# Substitutions in an antibody Fv against a Halorussus VOC family protein

The target was a VOC family protein from Halorussus.

Target sequence: MELREVAIFTDDVLTTTKFYERVVGEPEVAEESMALFDVEGVEVLVHETYDPVPGDLPCEDHYTFAVADVDEAFARLSETNLSVHREPADYDWGRSAYLRHPDGRIVEITSA

Starting Fv, numbered sequentially along each chain (H: heavy, L: light; target residues take no prefix): VH: QVQLQESGPGLVKPSETLSLTCTVSGFQVKYFDHHWVRQAPGKGLEWLGVIKFRAGSYYNTPFTSRLTISVDTSKNQFSLKLSSVTAADTAVYYCARAELRALEHWGQGTLVTVSS VL: EIVLTQSPDFQSVTPKEKVTITCRASQSVGNNLHWYQQKPDQSPKLLIKHASTLASGIPSRFSGSGSGTDFTLTINSLEAEDAATYYCQQSYGGIGTFGQGTKLEIK

The two are predicted to dock like this:
């Protein structure tokens, strides 16, 4: 299991991008609605937020961990004190699942 | 510079599936919300649906059983499939990219006619 | 679910006059309301985003106002090139719905 991405959702992408540019250097991609930084192989994604509707994936800040088998990891983690936000599914970025900590924070598990 | 271009058959027979592709350049398709909008001849704009960045696809109510929107990140494309078409589905179809929830960038549109 | 009603459906206008178009949402959309211009045989073009923000490259004679359920697009000192159909669109929750459109013609 390795950290793959830190996702940051914000109403002010340009200001947030300039902040992280000062901290970690120039982004690989920077646009009005998103920026992408590569920090030693970990992606730092700055993205516009939105008002979610029921069924949306989280637009909340979260960490993404890469695993060899998303379904196996999900089965093991779902036996713990974590709630399921989204069961494993295939997306255009890979197979992912989302779990919610009892304090409300989100974690994403994605395929390597 | 951001560009979007629709492509696909201009003529589709009734009961078949309408398939369109939007080819994009100047950005990576995987990081944005992508919409399909259509306009029947002489009519207003009709929102079909969206594939949202890391949030899946959402469709306008009349289309939930017939419409699929998907992304192909390797080709930098997104697509529309509308099954079981009738003459009422004859329209100009637009692909669009949202930015801060507004549709900032539009393709040129492509006319699809549903006829025997 | 959210219905946008524009008024008027149609208006014939004289150059250099002020034009006002309204959009009413069936429920609050906050500032998630955008305005588009469409000329014959062309794609729509974004004019105003988030109720009142002028999109890049749009002339300052265009302005937007409102929040919640009642929104207004204003064209100060209409020009001949402004003859077009205008649409409002809500984006609450990232889901889009358009108003029925308002066609402006030049006298």
């Amino acid at each position: 299991m390795e950290l793959r991405e830190v996702a940051i959702f914000t109403d002010d992408v340009l200001t947030t991008t300039k902040f992280y540019e000062r901290v970690v250097g120039e982004p690989e991609v920077a646009e009005e609605s998103m920026a992408l930084f590569d920090v030693e192989g970990v992606e730092v994604l700055v993205h516009e937020t939105y008002d979610p509707v029921p069924g949306d994936l989280p637009c909340e800040d979260h960490y993404t961990f890469a695993v060899a088998d998303v379904d196996e990891a999900f089965a093991r983690l779902s036996e713990t004190n974590l709630s399921v936000h989204r069961e494993p599914a295939d997306y255009d970025w890979g197979r992912s699942a989302y779990l919610r900590h009892p304090d409300g924070r989100i974690v994403e598990i994605t395929s390597a | 510079q951001v560009q979007l271009q629709e492509s696909g058959p201009g003529l589709v027979k009734p009961s078949e599936t309408l398939s369109l592709t939007c080819t994009v350049s100047g950005f990576q398709v995987k990081y944005f919300d992508h919409h399909w909008v259509r306009q029947a001849p002489g009519k207003g704009l009709e929102w079909l649906g969206v594939i949202k960045f890391r949030a899946g696809s959402y469709y306008n109510t009349p289309f939930t059983s017939r419409l699929t929107i998907s992304v192909d990140t390797s080709k930098n494309q997104f697509s529309l499939k509308l099954s079981s078409v009738t003459a009422a589905d004859t329209a100009v179809y637009y692909c669009a990219r949202a930015e801060l929830r507004a549709l900032e960038h539009w393709g040129q549109g492509t006319l699809v006619t549903v006829s025997s | 679910e959210i219905v946008l009603t524009q008024s008027p459906d149609f208006q014939s206008v004289t150059p250099k006059e002020k034009v006002t178009i309204t959009c009413r949402a069936s429920q609050s959309v906050g500032n998630n309301l955008h305005w588009y211009q469409q000329k014959p045989d062309q794609s729509p073009k974004l004019l105003i985003k988030h109720a009142s923000t002028l999109a890049s490259g749009i002339p300052s004679r265009f302005s937007g106002s409102g929040s919640g359920t009642d929104f207004t697009l204003t064209i100060n000192s209409l020009e001949a090139e402004d003859a077009a159909t205008y649409y409002c669109q809500q984006s609450y929750g990232g889901i889009g719905t358009f108003g029925q459109g308002t066609k402006l013609e030049i006298k």

Nothing was measured at the bench; every structure and every change in binding was a model's prediction.

## Step 1: Serine in place of H:Ala55

The binder received serine in place of H:Ala55, and predicted binding improved. In CDR-H2, the alanine had rested against Asp56, whereas serine's hydroxyl made a hydrogen bond to it, a plausible source of the gain. Elsewhere, H:Arg54 gained a salt bridge to Glu43 and H:Tyr58 met Val53, while H:Glu99 stopped packing against Ser33. This became the working design.

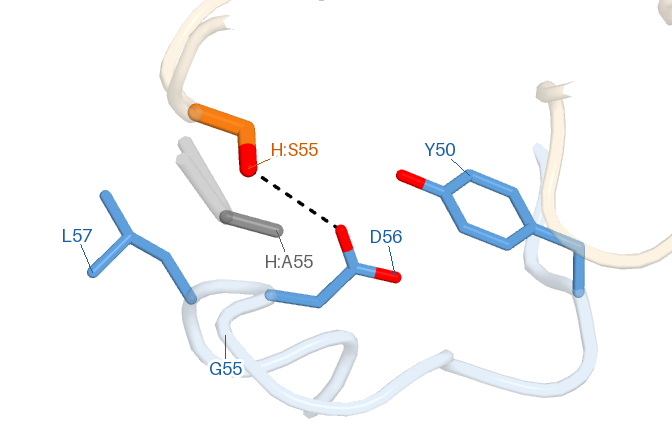
Serine in place of H:Ala55, with the old side chain gray, the new one orange, and target residues Tyr50, Gly55, Asp56 and Leu57 blue. These views use one predicted model apiece and draw its polar contacts as dashes; the description keeps to bonds found in a majority of the models.

## Step 2: Alanine in place of H:Ser55, aspartate in place of H:Glu99, lysine in place of H:Arg101

Modelled binding improved with alanine restored at H:55, aspartate at H:99 and lysine at H:101. In CDR-H3, glutamate had sat close to the like charges of Glu31 and Glu32. The shorter aspartate was near only Glu31 and still hydrogen-bonded to Ser33, perhaps easing repulsion. Lysine only grazed Glu48, arginine's former salt-bridge partner, and alanine gave up the hydrogen bond to Asp56.

The pose also shifted, bringing H:Tyr31 to Leu45 and His47, and H:Phe53 to Phe9, so no single substitution could be credited. All three were carried forward.

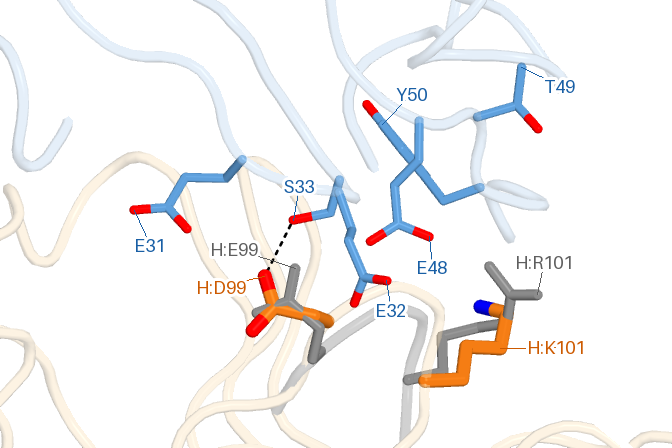
Aspartate in place of H:Glu99 and lysine in place of H:Arg101, with target Glu31, Glu32, Ser33 and Glu48.

## Step 3: Arginine in place of H:Lys52, isoleucine in place of H:Tyr58

Arginine at H:52 and isoleucine at H:58, both in CDR-H2, were together expected to raise affinity. The lysine had no lasting contact in the working design, but arginine formed a salt bridge with Asp56. Isoleucine lost tyrosine's contact with Val53 and its hydrogen bond to Asp56. The new charge pair may have outweighed those losses, and both substitutions were kept.

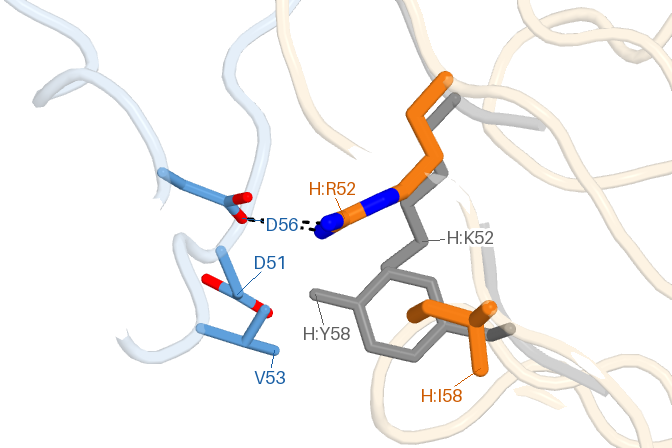
Arginine in place of H:Lys52 and isoleucine in place of H:Tyr58, with target Asp51, Val53 and Asp56.

## Step 4: Tyrosine in place of H:Arg52

Tyrosine in place of H:Arg52 appeared to leave computed affinity far lower. The variant could not be placed reliably on the target, so its contacts were unknown. A neutral ring cannot reproduce the salt bridge to Asp56, which probably mattered. The arginine stayed.

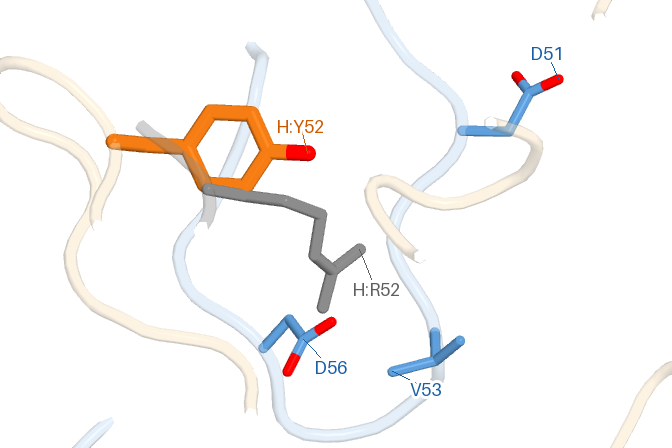
Tyrosine in place of H:Arg52, with target Asp51, Val53 and Asp56.

## Step 5: Asparagine in place of H:Tyr31

Next came asparagine in place of H:Tyr31, which sharply worsened predicted binding. This CDR-H1 tyrosine had lain against Met34, Leu36 and Leu45 on the target's strands, with a hydrogen bond to Glu43 and a backbone hydrogen bond to His47. Asparagine kept only the Met34 contact and was presumably too small and polar to cover the hydrophobic patch. It was dropped.

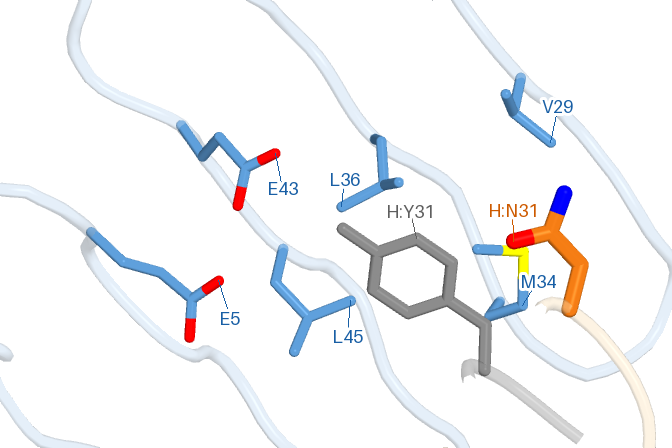
Asparagine in place of H:Tyr31, with target Met34, Leu36, Glu43 and Leu45.

## Step 6: Leucine in place of H:Arg52, glutamate in place of H:Asp99, glutamine in place of H:Glu104

The binder took leucine at H:52, glutamate at H:99 and glutamine at H:104, and weaker modelled binding followed. Leucine touched Pro54 instead of pairing with Asp56, and glutamate again approached both Glu31 and Glu32. Glutamine removed a CDR-H3 negative charge near Glu32 but found no stable partner. Elsewhere, H:Asp33 gained contacts with Tyr50 while nearing the like charge of Glu48. The electrostatic costs seemed to exceed any relief, and none of the three was kept.

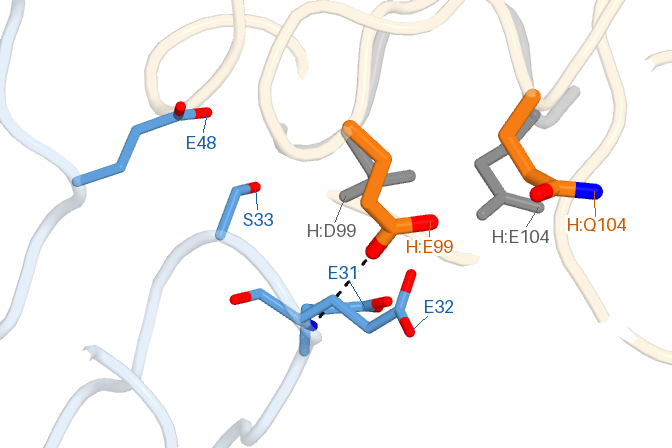
Glutamate in place of H:Asp99 and glutamine in place of H:Glu104, with target Glu31, Glu32, Ser33 and Glu48.

## Step 7: Asparagine in place of H:Lys101

Asparagine in place of H:Lys101 was expected to lower affinity greatly. In the working design, this lysine had by now formed a salt bridge with Glu48, whereas the shorter, neutral asparagine made no consistent contact. Positive charge at this position apparently suited the acidic surface opposite, and lysine was retained.

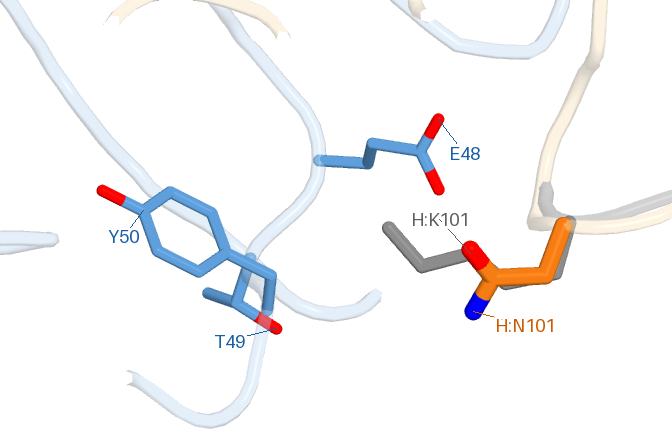
Asparagine in place of H:Lys101, with target Glu48, Thr49 and Tyr50.

## Step 8: Alanine in place of H:Ser57, arginine in place of H:Lys101, asparagine in place of L:Gly93

Alanine at H:57, arginine at H:101 and asparagine at L:93 seemed to leave predicted affinity about where it was. Arginine exchanged the Glu48 salt bridge for one with Asp51, suggesting that either basic side chain could serve. Neither residue at H:57 in CDR-H2 engaged the target, and the CDR-L3 asparagine merely brushed Asp51 where glycine had had no steady partner. The working design was unchanged.

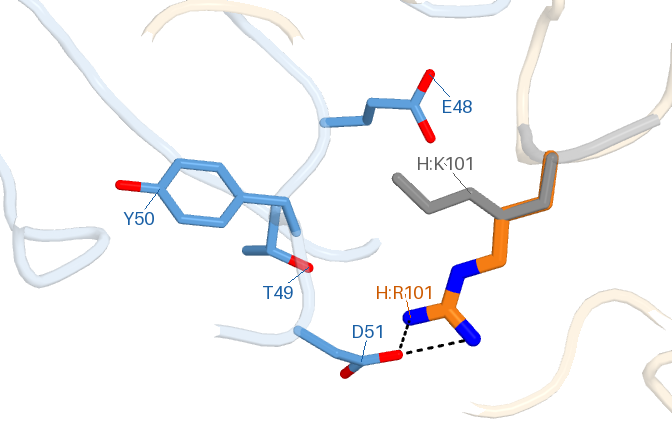
Arginine in place of H:Lys101, with target Glu48, Thr49, Tyr50 and Asp51.

## Step 9: Phenylalanine in place of H:Tyr31, glycine in place of H:Glu104

Then came phenylalanine at H:31 with glycine at H:104, which left computed binding much the same. Phenylalanine lost the hydrogen bond to Glu43 but preserved the contacts with Met34, Leu36, Leu45 and His47, so the ring probably mattered more than the hydroxyl. Glycine removed the charge near Glu32 and made no regular contact; the two effects could also have cancelled. Neither substitution was adopted.

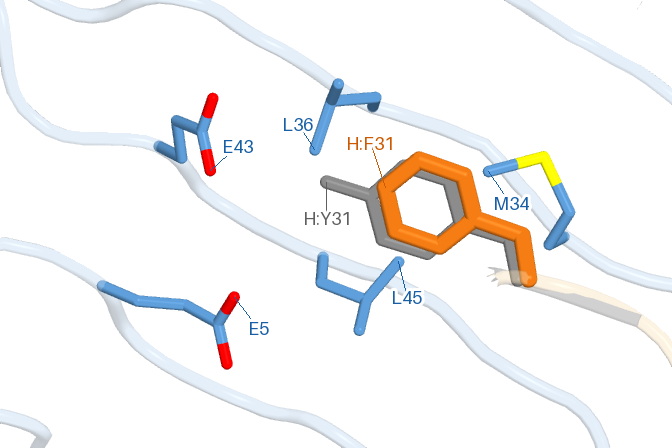
Phenylalanine in place of H:Tyr31, with target Met34, Leu36, Glu43 and Leu45.

## Step 10: Leucine in place of H:Ile51, asparagine in place of L:Gly94, arginine in place of L:Ile95

The binder was given leucine at H:51, asparagine at L:94 and arginine at L:95, and the predicted result was stronger binding. The CDR-H2 leucine skimmed Asp92, just as isoleucine had. In CDR-L3, asparagine added faint contacts with Asp51 and Val53, while L:95 held no stable contact before or after. H:Lys101 even lost its salt bridge to Glu48.

These contacts did not explain the gain, although extra positive charge might have helped at a distance against an acidic target. All three substitutions entered the working design.

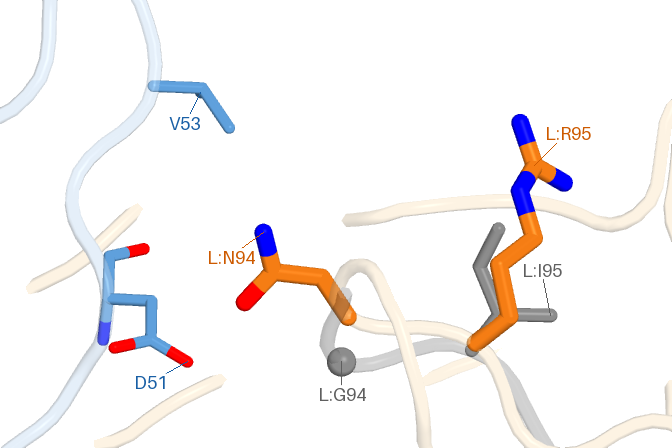
Asparagine in place of L:Gly94 and arginine in place of L:Ile95, with target Asp51 and Val53.

## Step 11: Leucine in place of H:Arg52

Modelled binding worsened severely with leucine in place of H:Arg52, this time on its own. Arginine had been both pairing with Asp56 and hydrogen-bonding to the backbone of Asp51. A leucine side chain can do neither, a likely reason for the loss, though no trustworthy pose emerged to confirm it. Arginine was kept.

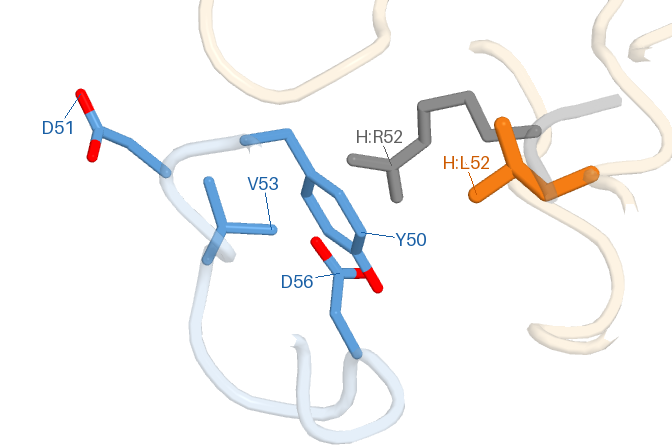
Leucine in place of H:Arg52, with target Tyr50, Asp51, Val53 and Asp56.

## Step 12: Proline in place of H:Tyr31

Proline in place of H:Tyr31 was expected to cut affinity steeply. The complex was too uncertain for its contacts to be read. Proline lacks the aromatic surface that had covered Met34, Leu36 and Leu45, and its constrained backbone may also have distorted the loop near His47. It was discarded.

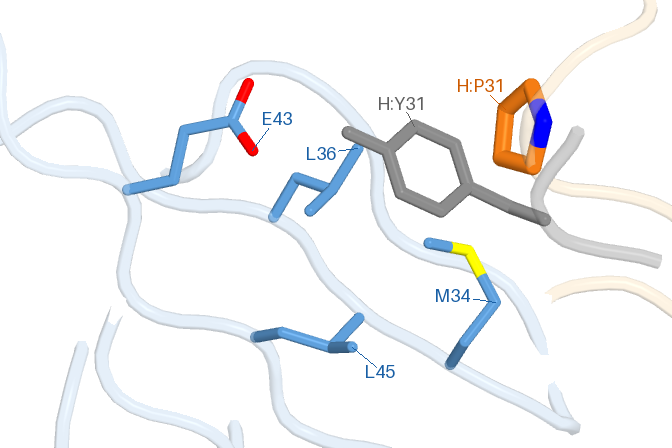
Proline in place of H:Tyr31, with target Met34, Leu36, Glu43 and Leu45.

## Step 13: Valine in place of H:Tyr31, isoleucine in place of H:Leu51

Valine at H:31 with isoleucine at H:51 appeared to leave predicted affinity much lower, and no dependable pose was found. H:Leu51 had only grazed Asp92, and earlier working designs had tolerated isoleucine there. Suspicion therefore fell on valine, hydrophobic but perhaps too short to span tyrosine's patch, although it was not tested alone. Neither was retained.

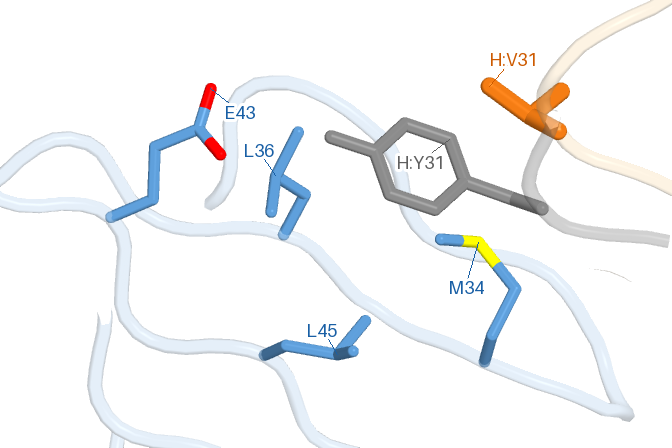
Valine in place of H:Tyr31, with target Met34, Leu36, Glu43 and Leu45.

## Step 14: Glycine in place of H:Arg97

This step put glycine in place of H:Arg97, which greatly weakened computed binding. The CDR-H3 arginine had formed a salt bridge with Glu31, and without it the binder's placement became uncertain. Glycine may have both loosened the loop and left the repulsion between H:Asp99 and Glu31 uncompensated. The working design stood.

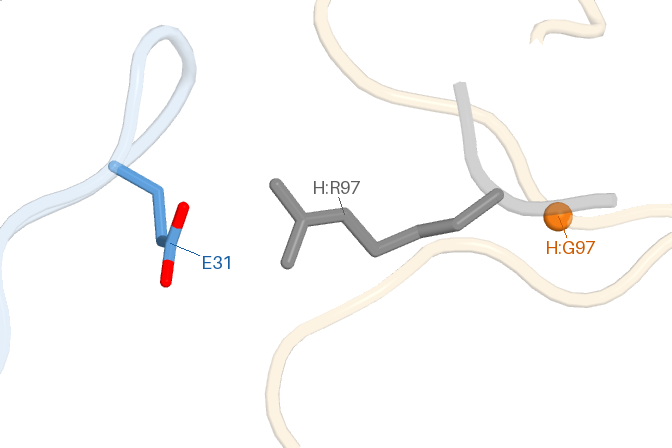
Glycine in place of H:Arg97, with target Glu31.

## Step 15: Tyrosines in place of H:Asp99 and H:Leu100

The binder received tyrosines in place of H:Asp99 and H:Leu100, and a large predicted loss of binding followed. Aspartate had hydrogen-bonded to Ser33, while leucine had nestled against Glu32, Ser33 and Glu48, with a backbone hydrogen bond to Glu48. Two bulky rings may have crowded this part of CDR-H3, but without a reliable pose that remained a guess. Both were set aside.

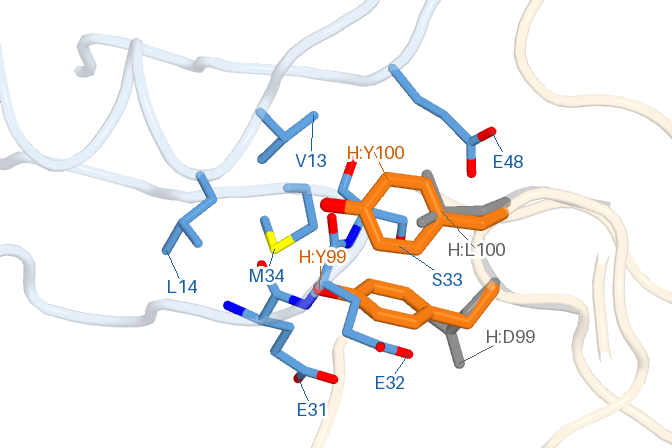
Tyrosines in place of H:Asp99 and H:Leu100, laid onto the earlier design's pose, with target Glu31, Glu32, Ser33, Met34 and Glu48.

## The final design

The best design overall came from step 10 and was predicted to bind far better than the starting Fv. Its new residues were H:Leu51, H:Arg52, H:Ile58, H:Asp99, H:Lys101, L:Asn94 and L:Arg95.

Final sequence: VH: QVQLQESGPGLVKPSETLSLTCTVSGFQVKYFDHHWVRQAPGKGLEWLGVLRFRAGSIYNTPFTSRLTISVDTSKNQFSLKLSSVTAADTAVYYCARADLKALEHWGQGTLVTVSS VL: EIVLTQSPDFQSVTPKEKVTITCRASQSVGNNLHWYQQKPDQSPKLLIKHASTLASGIPSRFSGSGSGTDFTLTINSLEAEDAATYYCQQSYGNRGTFGQGTKLEIK

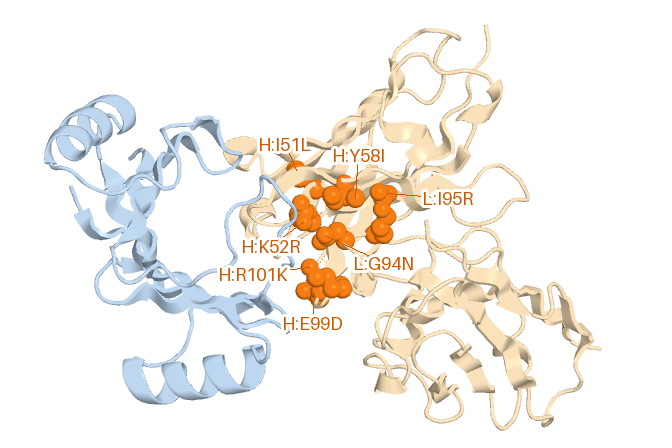
The whole final complex, with the target pale blue, the binder pale orange and side chains that differ from the start as orange spheres.

## What this target wanted from a binder

The predictions favored an aromatic ring at H:31, tyrosine or probably phenylalanine, over Met34, Leu36 and Leu45. H:Phe32 against Met34 and H:Phe53 against Phe9, Leu45 and His47 extended this hydrophobic contact, though neither was varied.

Around that patch, they favored basic side chains facing the target's acids: arginine at H:52 for Asp56, arginine at H:97 for Glu31, and lysine or perhaps arginine at H:101, even though its salt bridge did not persist. H:Arg54 and L:Lys49 paired with Glu5 and Glu32, respectively, but went untested. Near Ser33, the best design carried a short aspartate at H:99 beside leucine at H:100, a preference seen only in combined substitutions.

The predictions argued against small or nonaromatic residues at H:31, against neutral replacements at H:52, H:97 or H:101, and against paired bulky rings at H:99 and H:100.